# Tuning a minibinder against a barstar domain protein

The target is a barstar (barnase inhibitor) domain-containing protein from Catenuloplanes, and the binder is a helical miniprotein of 87 residues.

Target: MTHVRPFLEVVVLDAVAASLRARGQRVVRLDASGWTEDGDFHREIAAALDFPDHYGGTLDALTDCLNDLVRQERAKDGLAVAFVGYDGFAEARPATARAALEIIGEWCAAAARHGQHLSCLVQPPIDAPA

Starting design: MSAEYLLKLVEQLARAIERYPSKNKEAKDRIVSLIRNFIEKSKEPGKIDPDDKKEAIKDLKEIMRKEKLDPRIENVLKAIIEILEGQ

Predicted starting complex, target first:
């Protein structure tokens, strides 16, 4: 997973997020600890990133909405998406949890070509060696 | 961000590195020592000397480049360097 930054502890993730905010970047923090279904992820990220009301709640819709953010330069000053407690979601919905991080990671890479600083922070690491 | 706040964040991250297990304890101890020395130099005057910051960044990057670090430690060290470079 390129451009996804894993952290073992919430306190470490929050310190990185605080530094990004201090530099004027927007940090969107999502508590994934209660997510048991794909719809939980889609509802929360759509609300956090202000996706359109017609957001279909699919990984394809996620890709389209993220690409629109880059095209609209809504992350010009920097944007980080931070997931805390992601391990429960990854256990409950492994395919969606992994695909979501891959999509967001590729989105961060693509945004760099447009001069936008995007990052994805995740706690804890998923499917990573200890 | 203020020097005080930056030093607080960096100290929190150094404490995390210190408590993480490491097969390369010597490199971990050098990292923690470097960061603590930087904090001590900055704490009394309440400001960060740019030359001290540049030296700390250089030394931490050298350790990261030359040593095999636990990925959990390396991720935190990268964050520390990023925080220092952003000031």
């Amino acid at each position: 997973m390129t451009h996804v930054r894993p952290f073992l502890e919430v306190v470490v993730l929050d310190a990185v997020a605080a530094s990004l905010r201090a530099r004027g970047q927007r940090v969107v923090r999502l508590d994934a600890s209660g997510w048991t279904e794909d719809g939980d992820f889609h509802r929360e990220i759509a609300a956090a990133l202000d996706f359109p009301d017609h957001y279909g709640g699919t990984l394809d819709a996620l890709t389209d909405c993220l690409n629109d953010l880059v095209r609209q330069e809504r992350a010009k000053d920097g944007l980080a998406v931070a997931f805390v407690g992601y391990d429960g979601f990854a256990e409950a919905r492994p395919a969606t949890a992994r695909a979501a991080l891959e999509i967001i990671g590729e989105w961060c890479a693509a945004a760099a070509r447009h001069g936008q600083h995007l990052s994805c922070l995740v706690q804890p690491p998923i499917d990573a060696p200890a | 961000m203020s020097a005080e706040y930056l030093l607080k964040l960096v100290e929190q991250l150094a404490r995390a590195i210190e408590r993480y297990p490491s097969k390369n304890k010597e490199a971990k101890d050098r990292i923690v020592s470097l960061i603590r020395n930087f904090i001590e130099k900055s704490k009394e005057p309440g400001k960060i000397d740019p030359d001290d910051k540049k030296e700390a960044i250089k030394d931490l990057k050298e350790i990261m480049r030359k040593e095999k670090l636990d990925p959990r430690i390396e991720n935190v060290l990268k964050a520390i360097i990023e925080i220092l470079e952003g000031q």

The binder sets helices 1 and 4 against a target helix and the loop before it. Binder M1, L9, L13, V76 and I83 cover target V12, A15, A18, S19 and A22. In the target loop, E9 forms a salt bridge with binder R19 and a hydrogen bond with binder Y20. Binder N75 hydrogen-bonds to the target's P6 backbone, and binder E82 pairs with target R5.

All structures and binding changes here come from computer prediction, not measurement. Each mutant is built on, and compared with, the best design so far, called the template. Edits always refer to the binder.

## 1. R19K, Y20F, A79E, I83N

R19 and Y20 hold target E9, A79 grazes target R5, F7 and V16, and I83 rests on target S19. The mutant is expected to be a much weaker binder. It docks differently, and none of the new residues keeps a steady contact. Losing the tyrosine hydroxyl may matter, as may putting polar groups on helix 4's nonpolar face.

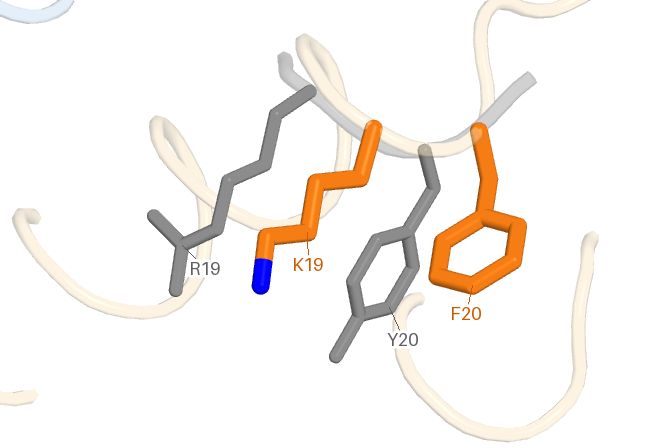
Y20F and R19K with the old binder laid onto the new pose, old side chains gray and new ones orange; target residues, blue in close-ups, are too distant to appear. In every panel, a dashed line is a polar contact in that particular model; the text follows the consensus of the predictions, so the two can differ.

## 2. Y5I, D70E, G86A

Y5 brushes target A18, G86 brushes target R23, and D70 has no steady partner. The result is a large predicted loss. I5 reaches target V11, V12 and A15, and A86 meets target S19, but in a different pose. The new packing apparently cannot make up for the original arrangement.

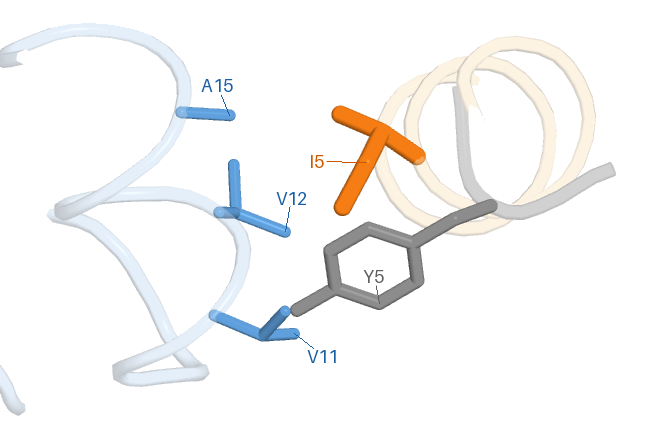
Y5I near target V11, V12 and A15, with the old binder laid onto the new pose.

## 3. Y5I, Q12K, E18I

In helix 1, Y5 lightly touches target A18, Q12 skims target V11 and A15, and E18 makes no lasting contact. These edits are predicted to be very damaging. K12 packs against target V11, but neither isoleucine finds a partner. Binder M1 and Y20 lose packing on target S19 and E9, suggesting a loosening at both ends of the helix.

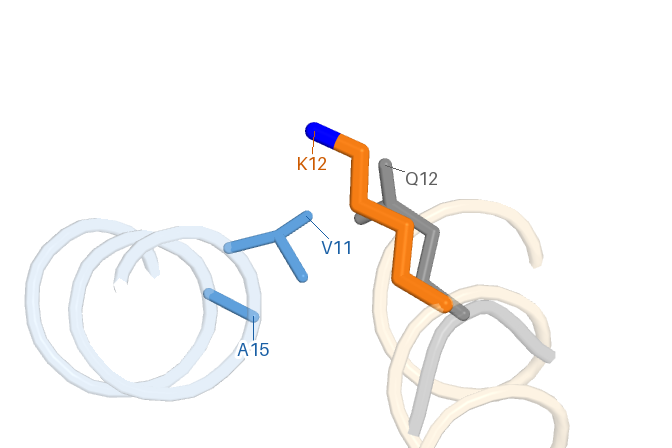
Q12K beside target V11 and A15.

## 4. E4D, L9I, K43R, P71A

L9 lies on target A15, A18 and S19, while the other edited residues have no steady target contact. This mutant is expected to be a stronger binder and becomes the template.

I9 keeps leucine's partners. Elsewhere, binder Y5 gains packing on target A22, L13 on target V16, and N75 on target P6. Isoleucine's shape may seat helix 1 better, or removing proline may relax helix 4, but the edits cannot be credited separately.

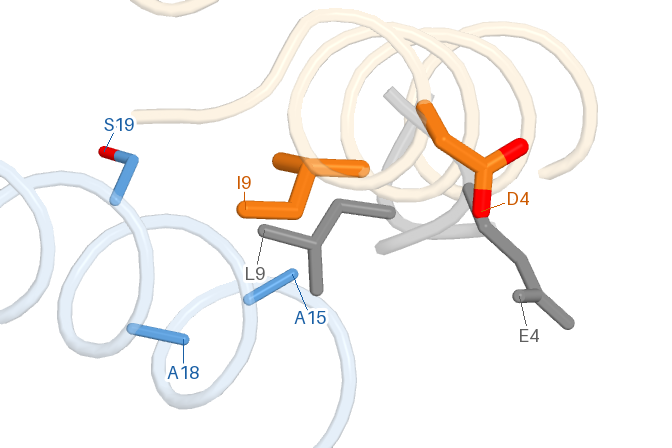
L9I and E4D, with target A15, A18 and S19.

## 5. A16G, D70N, A71V, E82D

A16 sits at the fringe of target E9 and V12, E82 pairs with target R5, and D70 and A71 lack steady contacts. The edits are predicted to destabilize the complex severely. No reliable pose emerges. Aspartate may be too short for the salt bridge, and glycine may weaken helix 1.

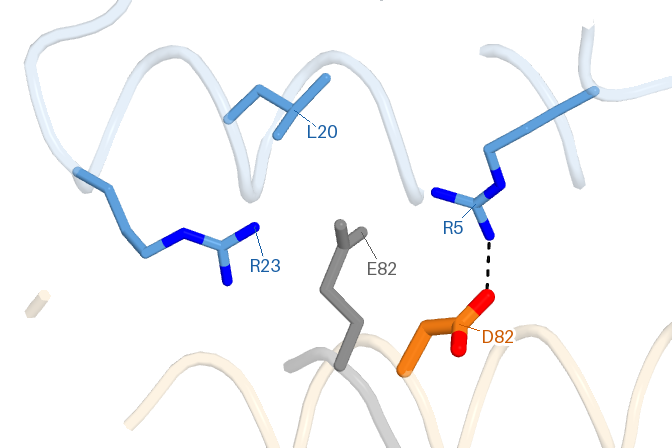
E82D with target R5, L20 and R23.

## 6. M1Y, R19S, G86H, Q87W

M1 covers target S19 and A22, R19 pairs with target E9, and G86 and Q87 just reach target R23. A large loss is predicted. Y1 and S19 of the binder have no steady partners, while H86 meets target R23 and W87 takes over methionine's patch. The bulkier tail may pry the binder loose, since N75's hydrogen bond also disappears.

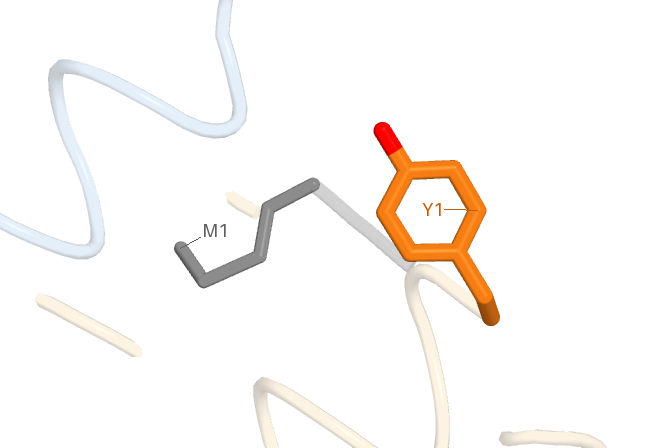
M1Y with the old binder laid onto the new pose, and no target residue close enough to draw.

## 7. I9V, L13K, R19A, A71V

I9 and L13 lie along the target helix, R19 bridges to target E9, and A71 has no regular partner. The mutant is expected to bind far more weakly, and its placement is uncertain. A plausible culprit is lysine's charge where L13 met target V12 and V16.

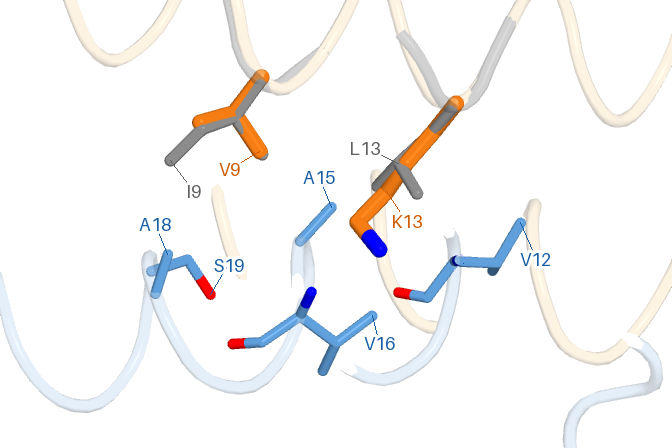
I9V and L13K laid onto the template's pose, with target V12, A15, V16, A18 and S19.

## 8. L13A, Y20I, Q87M

L13 contacts target V12 and V16, Y20 contacts target L8 and E9, and Q87 grazes target R23. The combination is predicted to be highly damaging, leaving no trustworthy pose. Alanine probably covers too little of the valines, and isoleucine cannot make tyrosine's hydrogen bond.

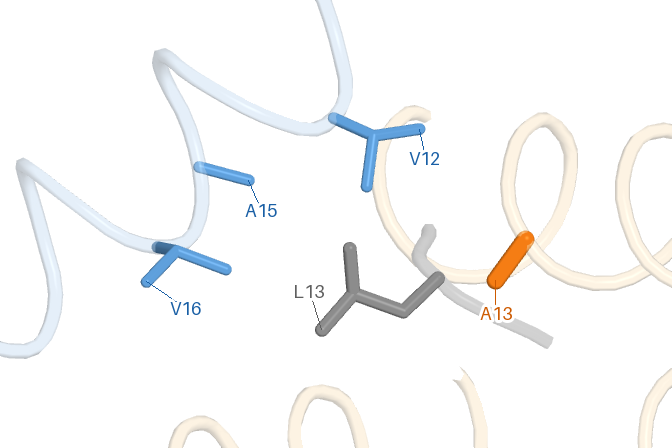
L13A facing target V12, A15 and V16.

## 9. M1I, I9L, Y20L, A79W

M1 and I9 share target S19, Y20 holds target L8 and E9, and A79 packs against target F7. The predicted loss is large, with no dependable docking. Position 9 merely returns to its starting residue, so a likelier problem is tryptophan crowding a space that fits alanine.

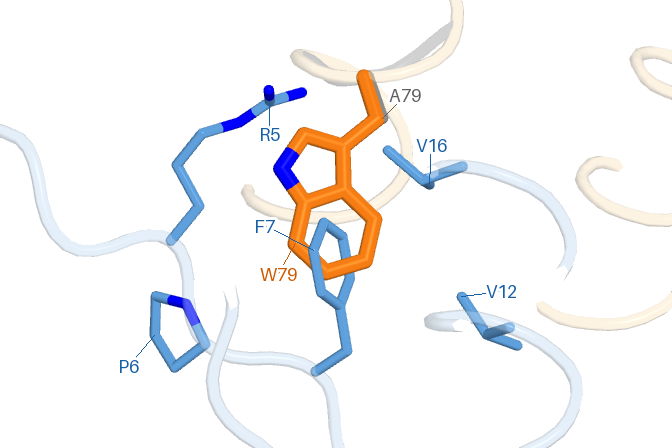
A79W laid onto the template's pose, among target R5, P6, F7, V12 and V16.

## 10. I9M, Y20M, E82D, G86M

I9 rests on the target helix, Y20 bonds to target E9, E82 pairs with target R5, and G86 skims target R23. Strong destabilization of the complex is predicted. No convincing pose forms, perhaps because polar links at both ends of the site are disturbed together.

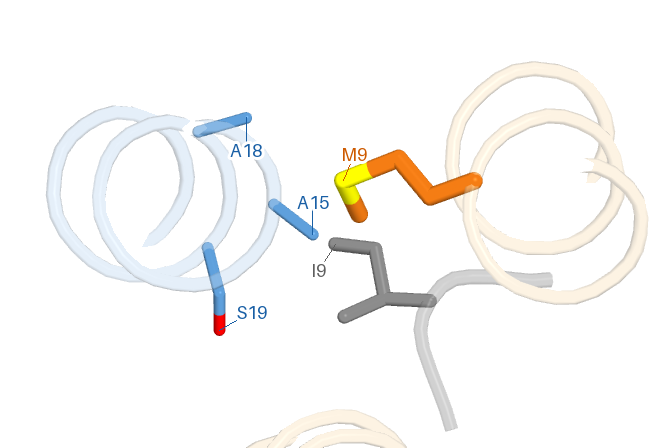
I9M beside target A15, A18 and S19.

## 11. R19M, Y20R, A71P

R19 and Y20 both engage target E9, while A71, without a steady contact, reverts to proline. A much weaker binder is expected. The complex has no reliable arrangement, so moving the positive charge along one residue does not appear to substitute for the original pair.

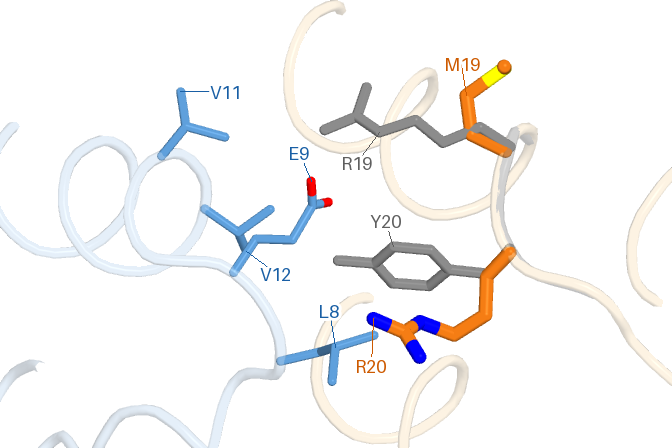
Y20R and R19M laid onto the template's pose, near target L8, E9, V11 and V12.

## 12. M1L, Y20R, A79P

M1 touches target S19 and A22, Y20 touches target L8 and E9, and A79 meets target F7. This set is predicted to be severely damaging, and the pose is unresolved. Proline lacks the backbone NH that a helix needs and may distort helix 4 at the interface.

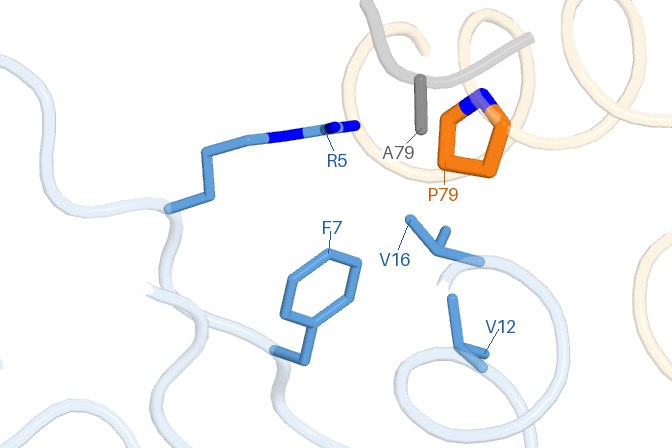
A79P with target R5, F7, V12 and V16.

## 13. L13F, R72M, I83K, Q87V

L13 covers target V12 and V16, I83 lies on target S19, Q87 brushes target R23, and R72 has no steady partner. The outcome is a large predicted loss. F13 packs on target V11, V12 and A15, but the binder docks differently, with K83 pairing with target E9. That new salt bridge probably reflects displacement from the original seat.

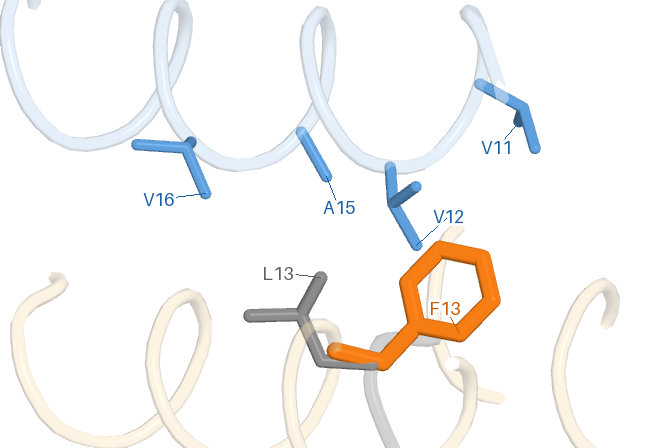
L13F against target V11, V12, A15 and V16.

## 14. I17V, N75Q, G86A

N75 packs against target P6 and bonds to its backbone, G86 grazes target R23, and I17 has no steady target contact. The edits are predicted to stabilize the complex, and this mutant becomes the template.

Q75 hydrogen-bonds to the backbone of both target P6 and L8 and packs on target F7 and L8. A86 rests on target R23. As the pose shifts, binder R72 engages target L8 and E9 and binder L13 reaches target V11, while Y5 and I9 give up some packing. Glutamine's extra reach is an appealing explanation, though no mutant isolates it.

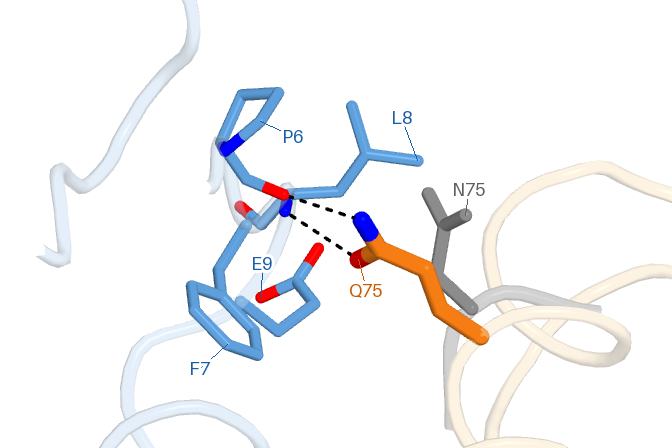
N75Q along target P6, F7, L8 and E9, with the old binder laid onto the new pose.

## 15. A71F, R72N, A86Q

A71 skims target L8, R72 packs there and forms a salt bridge with target E9, and A86 touches target R23. The mutant is expected to be a weaker binder. F71 reaches target P6 and P129, Q86 bonds to target S19, and binder R19 and Y20 bond to target E9 again. These additions apparently fail to repay the lost links from binder R72, Q75 and E82 to target E9, L8 and R23, respectively.

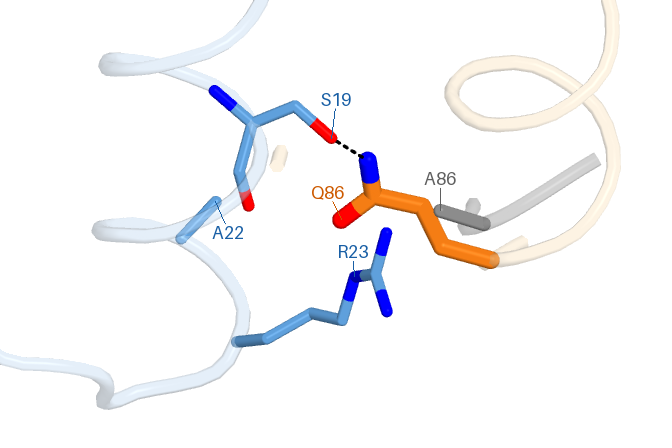
A86Q beside target S19, A22 and R23.

## 16. Y5T, Y20L, V76A

Y5 lies on target A18, Y20 packs against target E9, and V76 only brushes target V12. The edits are predicted to be tolerated, with essentially no change, so the template stays. L20 still packs on target E9, and binder I9 regains target A18 and S19, although E82 loses its bridge to target R23. Tyrosine 20 may be dispensable here because it no longer supplies a hydrogen bond.

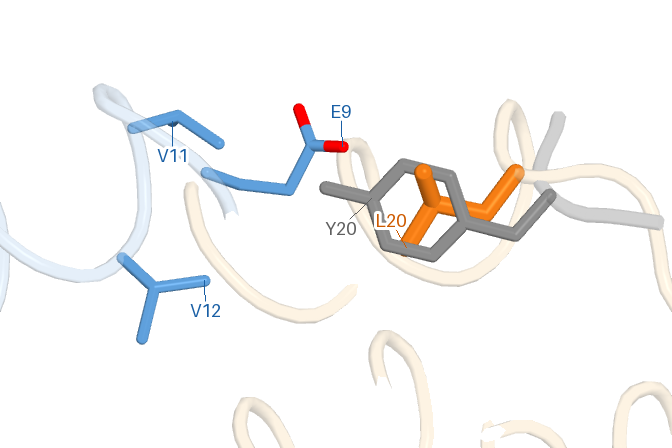
Y20L near target E9, V11 and V12.

## 17. L13I, A16S, Y20F, A71E

L13 spans target V11, V12 and A15, and Y20 meets target E9. A16 and A71 lightly touch target V11 and L8, respectively. A loss is predicted. F20 keeps its contact and E71 packs on target L8, but I13 retains only target A15, and binder E82's bridge to target R23 goes. Leucine's shape seems better suited to the valines.

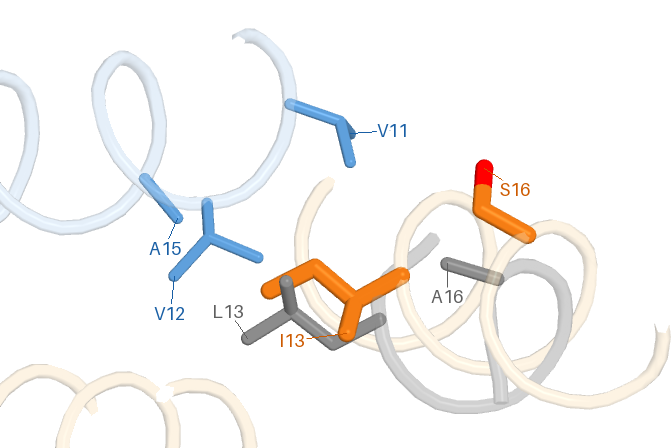
L13I and A16S facing target V11, V12 and A15.

## 18. I9V, Y20L, E82D, A86S

I9 touches target A15, Y20 touches target E9, E82 bridges target R5 and R23, and A86 lies against that R23. The mutant is predicted to destabilize the complex greatly. V9 keeps its contact, L20 hardly reaches its partner, and the new serine bonds to target S19. D82 loses both salt bridges, suggesting that the charge needs glutamate's length.

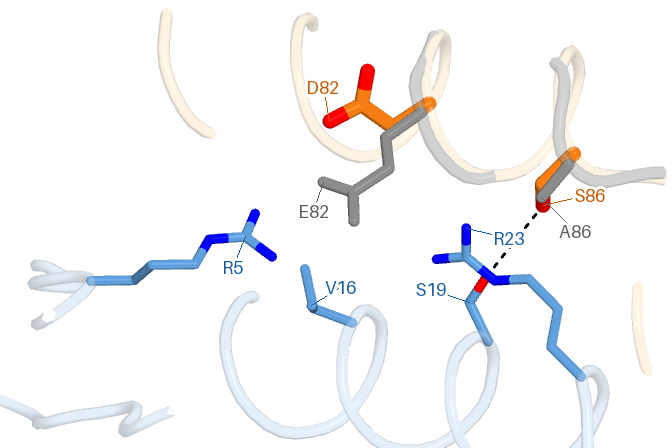
E82D and A86S with target R5, V16, S19 and R23.

## 19. Y20N, R72A, E82V

Y20 and R72 both contact target E9, and E82 pairs with target R5 and R23. The predicted loss is large, and no credible pose remains. Removing the charges at 72 and 82 probably releases both ends of helix 4.

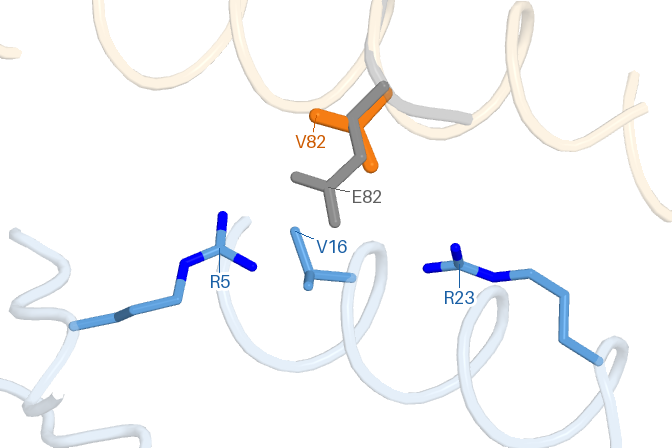
E82V laid onto the template's pose, near target R5, V16 and R23.

## What this target wants

The best design is mutant 14, carrying E4D, L9I, I17V, K43R, P71A, N75Q and G86A. It has a confidently modelled interface and is expected to be a much stronger binder than the start.

Final design: MSADYLLKIVEQLARAVERYPSKNKEAKDRIVSLIRNFIEKSREPGKIDPDDKKEAIKDLKEIMRKEKLDARIEQVLKAIIEILEAQ

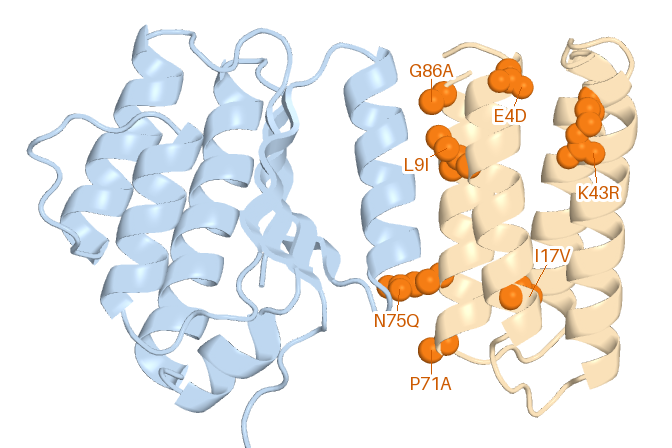
The final complex, with the target pale blue, the binder pale orange and side chains that differ from the start as orange spheres.

Because edits came in groups, each position's preference is an inference. Along the target helix, the predictions favor medium-sized nonpolar side chains: binder L13 over target V11, V12 and A15, with M1, I9 and I83 covering the stretch toward target A22. Small alanines suit binder positions 79 and 86.

Around that patch, they favor long polar side chains on helix 4: R72 for target E9, Q75 for the target loop's backbone, and E82 for target R5 and R23. Binder positions 5, 20 and 76 have some latitude in the final pose.

The predictions argue against shortening residue 72 or 82, replacing L13, making position 83 polar, or putting bulk, charge or proline at 79. Extra contacts at the edges do not appear to compensate for losing these central ones.